# A minibinder on the helical surface of Alba

The starting design was an 82-residue helical minibinder modelled against Alba, a DNA/RNA-binding protein from the TACK group of archaea. It lay across a largely nonpolar stretch of a target helix.

Target sequence: MSKANKKTEEENVAEQKEAAPSAPQKKSEPNVIYIGKKGVMAYVLSAVLQLSQSPFVVLKSRGRAISKAVDVSQVLINRFGDGKYFVKEVNLGTETLQAPDGTSRNVSTIDIVVSKKA

Starting design: SSAEEAFEAKAAGMEQVVKYLLDESPAEIRELLKAVPANKREAFRVVADRLVKESKSEKEKETARFMLSLFVQLVKEAEANQ

Co-folded model of the target and the binder:
């Protein structure tokens, strides 16, 4: 029998997967740097070291640390990597935090993916 | 070959870091050396030691010696605070 599967249904409607998504990823992925209280340059140098061994790094932060994460990304691409680093993605989100008194607060989040060019 | 590629990548990234540190103040050097992760400490020592032994600049050698001395202290402090 010859090949008989050349007329597969290329109909694009079958991508309706309304099943519940898998549990959200709560742990950091490899190559993730969480932006906290250290100075901008400490995170920049950590990211340079990560990029020496990996094709990308993710700068994750939230709330008031978001501005610092942006600064880290810009210093990284403008002063290191010999022009080969670039911001590939920026993902914005919201995270709900539990206060000690039991109340909830929403805080903005950012993930900045910095990658190496070929 | 894979082990050689991994070390060369660590060394190349660490050379960028060390080159940056050569022009920083002692206080900035201390803060930035704290950011070197444990699995990259050997690469730092190799790169800084090479400067001590091979650099044509006495200023670079002196700064590299300072960085190595400080790094020993910082690693001891990090291990003591675990």
């Amino acid at each position: 029998m010859s090949k008989a599967n050349k007329k597969t249904e290329e109909e694009n409607v079958a991508e309706q997967k309304e099943a519940a998504p898998s549990a959200p990823q709560k742990k950091s992925e490899p190559n993730v740097i969480y932006i906290g209280k250290k100075g901008v340059m400490a995170y920049v140098l950590s990211a340079v070291l990560q990029l020496s061994q990996s094709p990308f790094v993710v700068l994750k932060s939230r709330g008031r640390a978001i501005s610092k994460a942006v600064d880290v990304s810009q210093v990284l691409i403008n002063r290191f990597g010999d022009g080969k680093y670039f911001v590939k993605e920026v993902n914005l989100g919201t995270e709900t935090l539990q206060a000690p008194d039991g109340t909830s607060r929403n805080v903005s989040t950012i993930d900045i993916v910095v990658s190496k060019k070929a | 070959s894979s082990a050689e590629e991994a070390f060369e990548a660590k060394a190349a990234g660490m050379e960028q870091v060390v080159k940056y540190l050569l022009d920083e103040s002692p206080a900035e050097i201390r803060e930035l050396l704290k950011a070197v992760p444990a699995n990259k400490r050997e690469a730092f020592r190799v790169v800084a030691d090479r400067l001590v032994k091979e650099s044509k600049s006495e200023k670079e050698k002196e700064t590299a010696r300072f960085m190595l001395s400080l790094f020993v202290q910082l690693v001891k402090e990090a291990e003591a605070n675990q």

The binder's first helix supplied much of the interface. Its M14 rested on target L49, V17 on L45 and L49, and Y20 on M41, L45 and F80, while Q16 lay against V48 and hydrogen-bonded to the backbone of G81. From the second helix, L32 covered target M41, A42 and L45, and A35 met A42. From the third, K40 hydrogen-bonded to target Q53 and the backbone of L49.

All structures and outcomes here were computed, not measured, with changes in binding judged by how a structure prediction model scored each variant's interface. Each step made one or more swaps in the binder and was compared with the running best.

## The patch around target M41 and L45

Step 1, L32Q, left the design about level with the start by the score. Binder L32 had touched target M41, A42 and L45, whereas glutamine kept only L45. Its methylene groups can still lie against a nonpolar neighbour, but the contacts do not explain why losing the others cost so little. The starting design remained the running best.

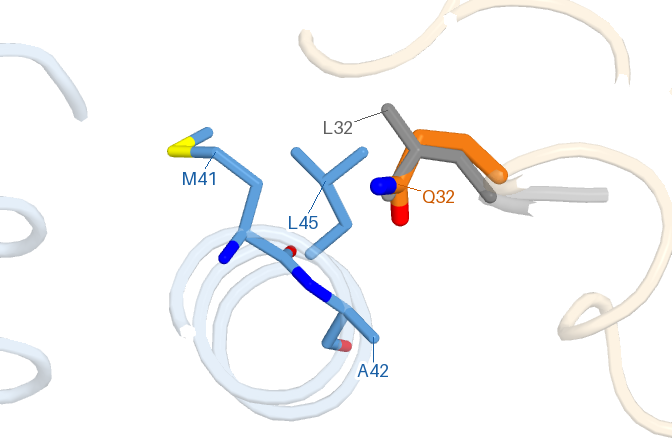
L32Q beside target M41, A42 and L45, with the old side chain in gray, the new one in orange and the target's residues in blue. Only one of the repeated predictions is pictured each time, with dashes for its possible hydrogen bonds; some don't hold up in repeat predictions, and the text doesn't count them.

Step 2, A9S+G13L+L32W, gave a poorer predicted binder and was dropped. The model could not place it on the target with confidence. Beforehand, binder A9 had made no consistent contact, G13 had grazed target V48, L49 and S52, and L32 had sat on the M41 patch. Leucine in place of glycine and tryptophan in place of leucine both add bulk where the chains were already close, so crowding is plausible, though no single swap can be blamed.

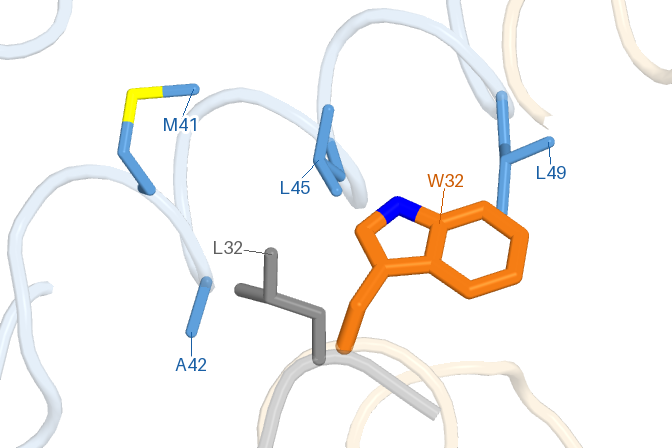
L32W with target M41, A42, L45 and L49, the variant superimposed on the earlier design's pose.

Step 3, K10A+A11V+Y20V, produced a better predicted binder, which became the running best. Binder K10 had lacked a stable partner, whereas A10 brushed target S52 and Q53, and nearby binder A6 gained a backbone hydrogen bond to Q53. Position 11 stayed out of the interface. At position 20, valine kept target F80 but gave up M41 and L45. Removing the long lysine may have let the first helix settle nearer Q53, but the swaps were not tested apart, so this did not establish a preference for valine at 20.

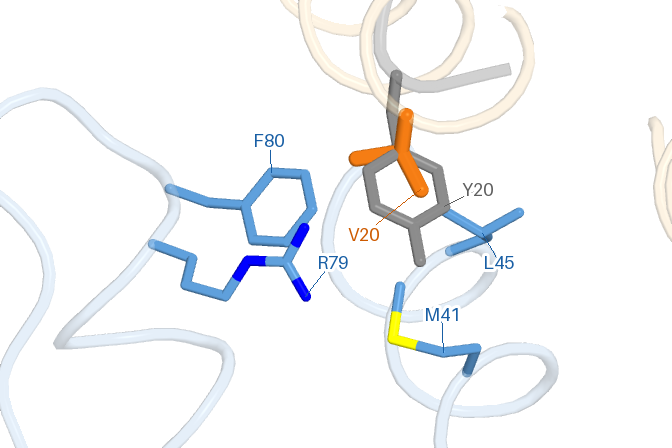
Y20V among target M41, L45, R79 and F80.

## Target L49 and Q53, and the binder's first helix

Step 4, K40F, was far superior by the score and was carried forward. In the running best, binder K40 had simply leaned on target Q53. Phenylalanine lay against both Q53 and L49. Because this swap came alone, the gain belongs to it. The likely reason is that a flat, nonpolar ring can cover the leucine and the flank of the glutamine without the cost of drawing a charged group away from water.

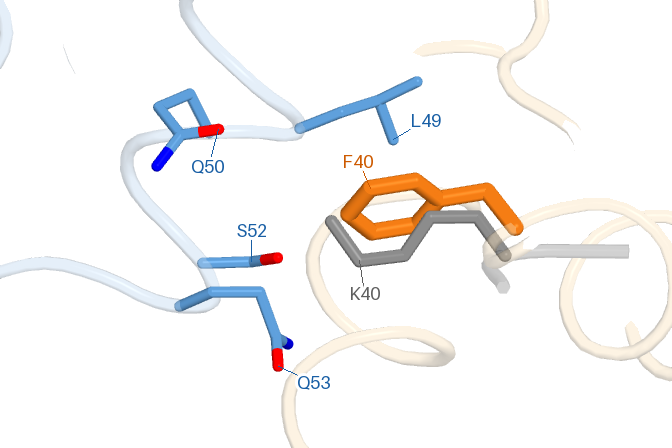
K40F next to target L49, Q50, S52 and Q53.

In step 5, A6L+V20L+F40Y made a much poorer predicted binder, which was set aside. Binder L6 retained the backbone hydrogen bond to target Q53, and L20 reached M41 as well as F80. Y40 kept the ring's contacts with target L49 and Q53 and added a hydrogen bond to the L49 backbone. Elsewhere, binder L32 lost its hold on target L45. The larger side chains may have shifted the binder off that residue, although the contacts hardly account for so large a drop. An added hydrogen bond does not guarantee a better interface.

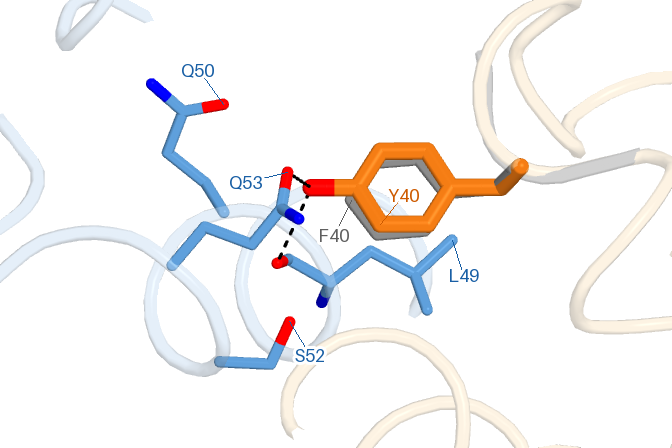
F40Y with target L49, Q50, S52 and Q53, the old binder superimposed on the new pose.

Step 6, A9S+G13L+V17I, was far inferior by the score and was not kept. No reliable placement emerged. In the running best, binder V17 had nestled among target L45, V48 and L49, with G13 skimming the same helix and A9 just reaching S52 and Q53. Both variants containing A9S+G13L had now lost a dependable pose. Glycine may be what allows the helices to approach so closely, but G13L was never separated from A9S, and isoleucine could also have crowded position 17.

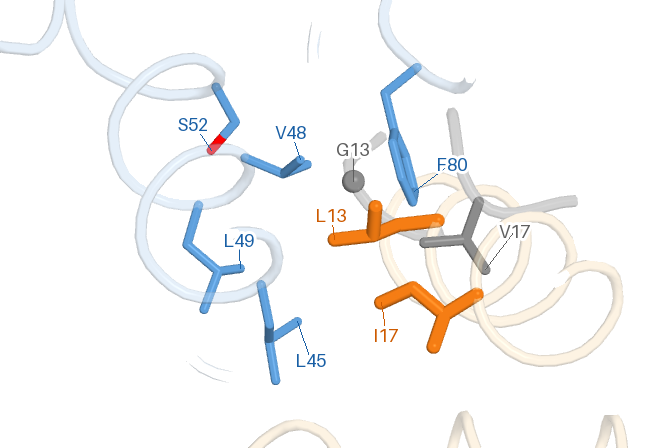
V17I and G13L facing target L45, V48, L49, S52 and F80.

Step 7 combined A9Y+V20Y+L32V, and the result was a much poorer predicted binder. Several contacts were nevertheless new. Binder Y9 lay on target S52 and made a backbone hydrogen bond to it, while Y20 added M41 and R79 to F80. Binder Q16 gained a hydrogen bond to target Y85, and binder E31 one to the backbone of target G39. Against this, V32 no longer reached target A42, and binder V17 lost target L49. Gains around the rim perhaps could not repay looser packing in the middle. The running best was unchanged.

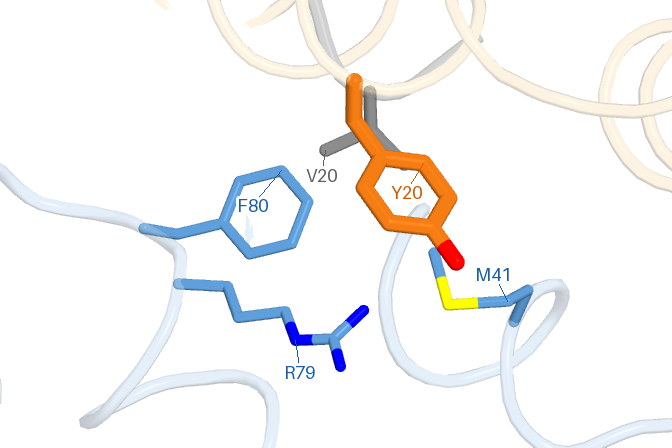
V20Y near target M41, R79 and F80, with the old binder overlaid on the new pose.

Step 8, F40N, proved far inferior by the score, so phenylalanine stayed. Asparagine still touched target L49 but no longer Q53. Binder A6 also lost its backbone hydrogen bond to target Q53, while binder A9 gained one to target S52. Together with step 4, this suggests that the site rewards a broad nonpolar surface, which a short, polar amide cannot supply.

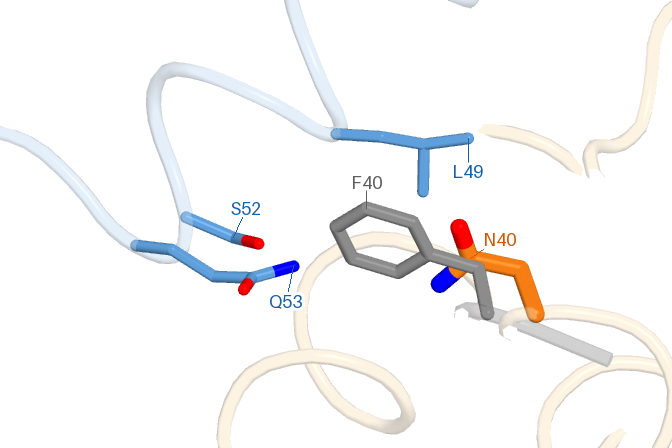
F40N alongside target L49, S52 and Q53.

With V20I+P37A+F40N, step 9 yielded a much poorer predicted binder that was also discarded. Its position on the target was too uncertain to read contacts from. Previously, binder V20 had rested on target F80, the loop residue P37 had grazed L49, and F40 had covered L49 and Q53. F40N had already been damaging alone and may be explanation enough. Losing proline could also have loosened the loop leading into the third helix.

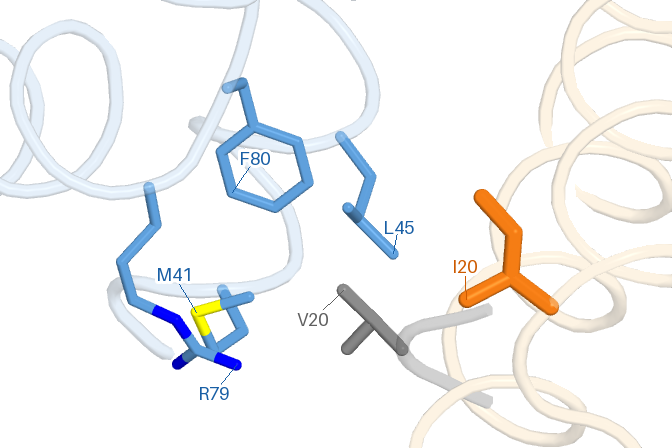
V20I with target M41, L45, R79 and F80, the variant overlaid on the earlier design's pose.

## The binder's second helix and target A42

Step 10, A35V, was superior by the score and joined the running best. By this stage binder A35 made only glancing contact with target S46, whereas valine sat against A42. An alanine on the target leaves room above it, and valine's two additional methyl groups probably filled some of that space without burying anything polar.

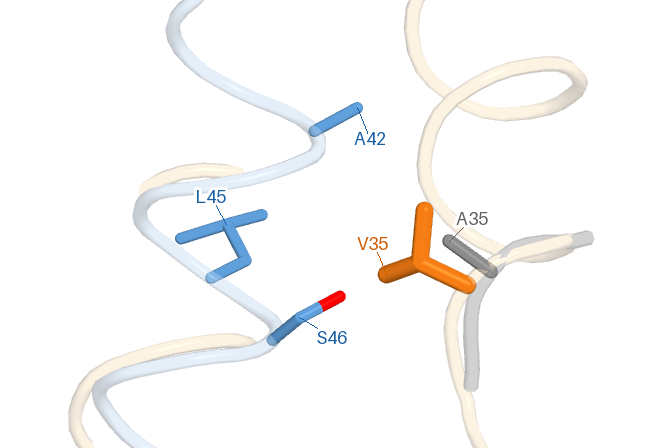
A35V beside target A42, L45 and S46, with the old binder superimposed on the new pose.

Step 11, L32V, gave a much poorer predicted binder, and leucine was retained. Binder L32 had spanned target M41, A42 and L45, but the shorter valine reached only L45. Binder V20 also lost its contact with target L45. Reach alone is an incomplete explanation, since glutamine had kept the same lone contact in step 1 without penalty, albeit in an earlier design. Valine branches right next to the backbone and suits a helix less well than leucine or glutamine, so shape may have mattered along with length.

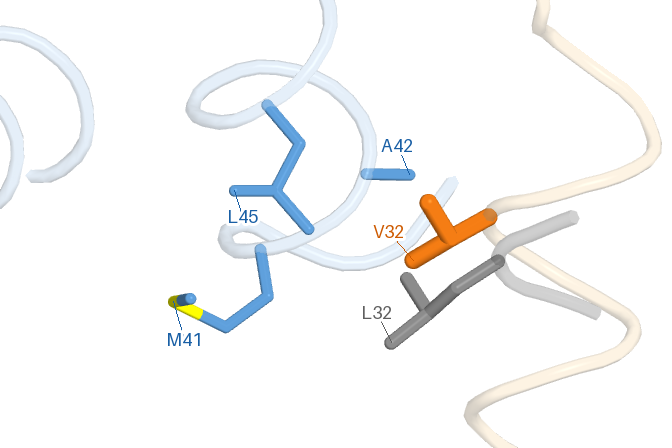
L32V against target M41, A42 and L45.

## The rim at target R79 and F80, and the binder's loops

Step 12, V20Y+S25P+Q73E, made a better predicted binder, and all three swaps were carried forward. Binder V20 had by now been touching target M41, L45 and F80. Tyrosine kept these and added R79, and binder Q16 gained a hydrogen bond to target Y85. Neither position 25, in a loop, nor position 73, in the fourth helix, had a lasting target contact before or after.

An aromatic ring is well suited to lying beside a phenylalanine and an arginine, which makes Y20 an appealing explanation. The other swaps could have acted through the binder's own fold, however. Tyrosine had also been removed in the successful step 3 and restored in the unsuccessful step 7, so its own contribution remained uncertain.

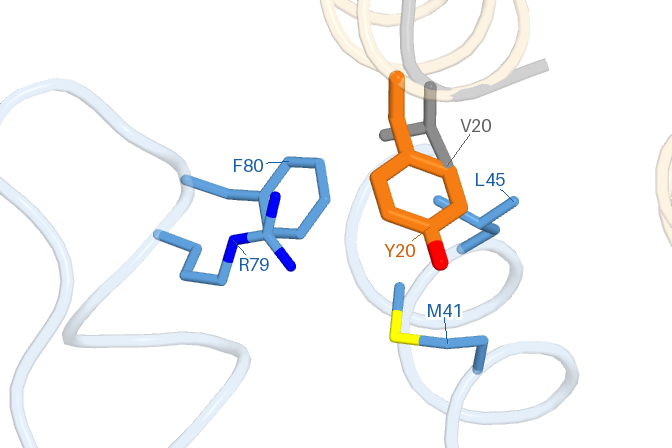
V20Y among target M41, L45, R79 and F80.

Step 13, V36I, made no appreciable difference by the score, and the running best kept valine. This binder loop residue only brushed target L49 in either form. The extra carbon apparently found nothing further to cover and nothing to collide with.

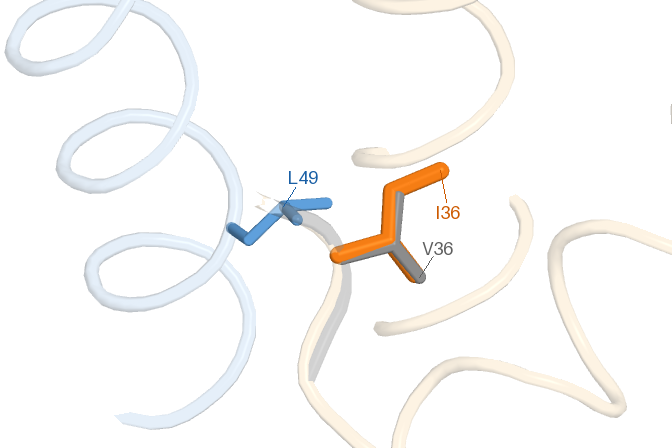
V36I near target L49, with the old binder overlaid on the new pose.

Step 14, A9L+Q16S+Y20N, was inferior by the score and was left behind. Binder position 9 remained at the fringe of target S52 and Q53. Q16 had lain on target V48 and hydrogen-bonded to Y85 and the G81 backbone, whereas serine only touched F80. N20 kept target L45 and F80 but lost M41 and R79. Both shorter side chains plausibly thinned this side of the interface. Serine can form hydrogen bonds, but it probably lacked the reach to meet glutamine's partners.

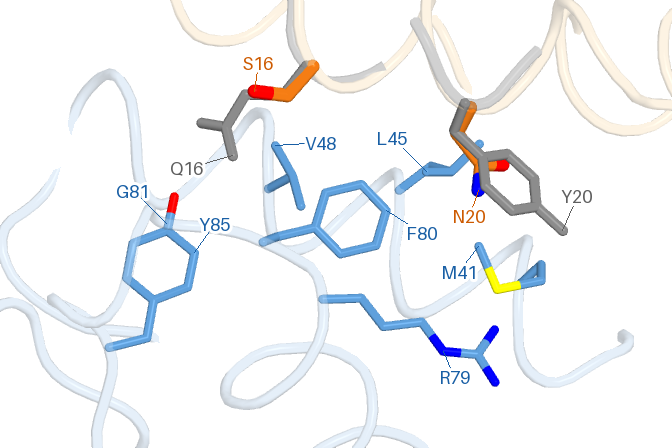
Y20N and Q16S with target M41, L45, V48, R79, F80, G81 and Y85.

In step 15, Y20R+V36S+F40Y resulted in a much poorer predicted binder and was rejected. The model found no convincing arrangement for the pair. Arginine brought a positive charge to a position that had lain against target R79 and nonpolar M41, L45 and F80. The other swaps added hydroxyl groups where binder V36 and F40 had met target L49. Charge repulsion and the cost of burying polar groups are both reasonable guesses.

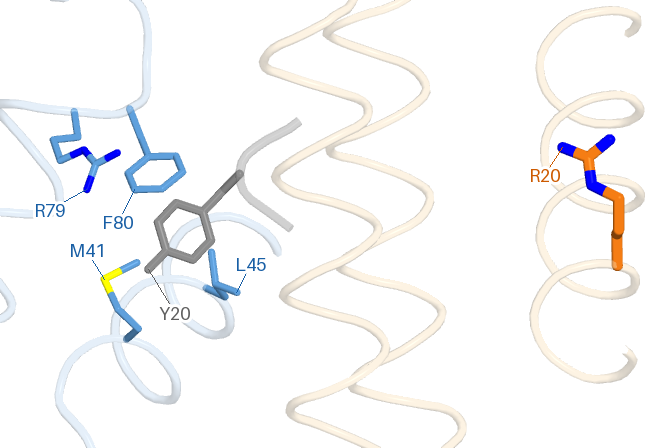
Y20R beside target M41, L45, R79 and F80, the variant placed on the earlier design's pose.

Step 16, A9E+Y20H+L32I, came out far inferior by the score and was not adopted. Binder E9, like alanine, only skimmed target S52 and Q53. H20 held target M41, L45 and F80 but lost R79. I32 kept A42 and L45 but lost M41, and binder V35 came away from target A42. Isoleucine branches next to the backbone as valine does, so the result fits the shape argument from step 11, though the other swaps may share the blame.

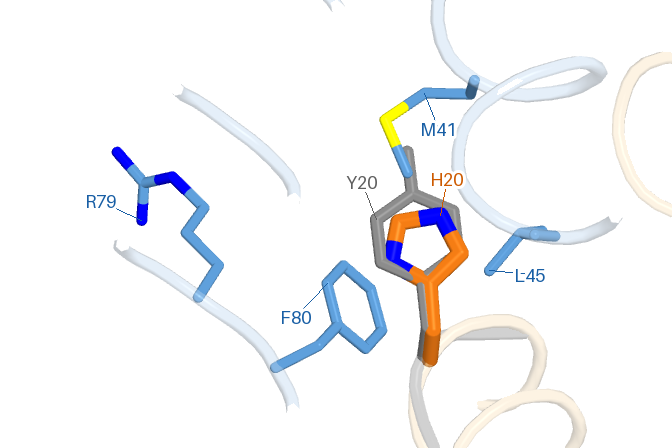
Y20H facing target M41, L45, R79 and F80.

Step 17, A9E+Y20L+F40D, was a much poorer predicted binder and left the running best in place. It could not be positioned reliably on the target. It lacked both the binder's Y20 ring, which had reached from target M41 to F80, and its F40 ring, which had covered L49 and Q53. Given the result for asparagine at 40, a similarly short but charged aspartate is a likely contributor, although it was not tested alone.

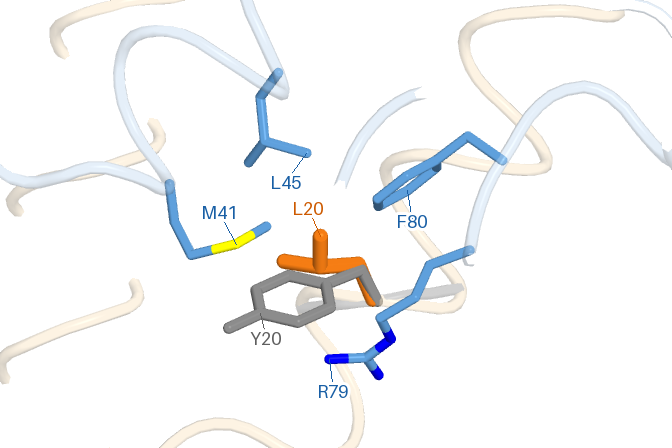
Y20L with target M41, L45, R79 and F80, the variant superimposed on the earlier design's pose.

## The whole interface

The overall best was the design from step 12, a far better predicted binder than the start, with a confidently modelled interface. It carried K10A+A11V+S25P+A35V+K40F+Q73E, position 20 having returned to its original tyrosine.

Final design: SSAEEAFEAAVAGMEQVVKYLLDEPPAEIRELLKVVPANFREAFRVVADRLVKESKSEKEKETARFMLSLFVELVKEAEANQ

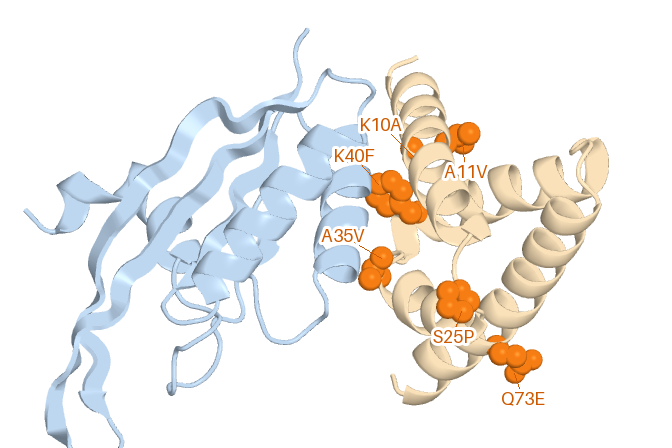
The final complex, with the target in pale blue, the binder in pale orange and the side chains that differ from the start as orange spheres.

The predictions favored close nonpolar coverage of the target helix from M41 to L49, extending onto Q53. The clearest evidence came from single swaps in the binder: phenylalanine at 40 over target L49 and Q53, valine at 35 against A42, and leucine rather than valine at 32 across M41, A42 and L45. Glutamine at 32 was tolerated in the starting design.

Binder M14 and V17 supplied nonpolar packing in the middle. At one edge, Y20 laid a ring against target M41, L45, R79 and F80, and the long, polar Q16 reached G81 and Y85. At the other, binder A6 made a backbone hydrogen bond to target Q53. Support for these positions rested on modelled contacts and, where they were changed, on combined swaps.

The predictions argued most directly against a short polar residue or lysine at binder position 40, and against valine at 32. With less certainty, they also disfavored bulk at G13, isoleucine or tryptophan at 32, tyrosine or aspartate at 40, a shortened side chain at 16, and small polar or positively charged residues at 20. Extra hydrogen bonds did not rescue designs that lost packing on target L45 or L49.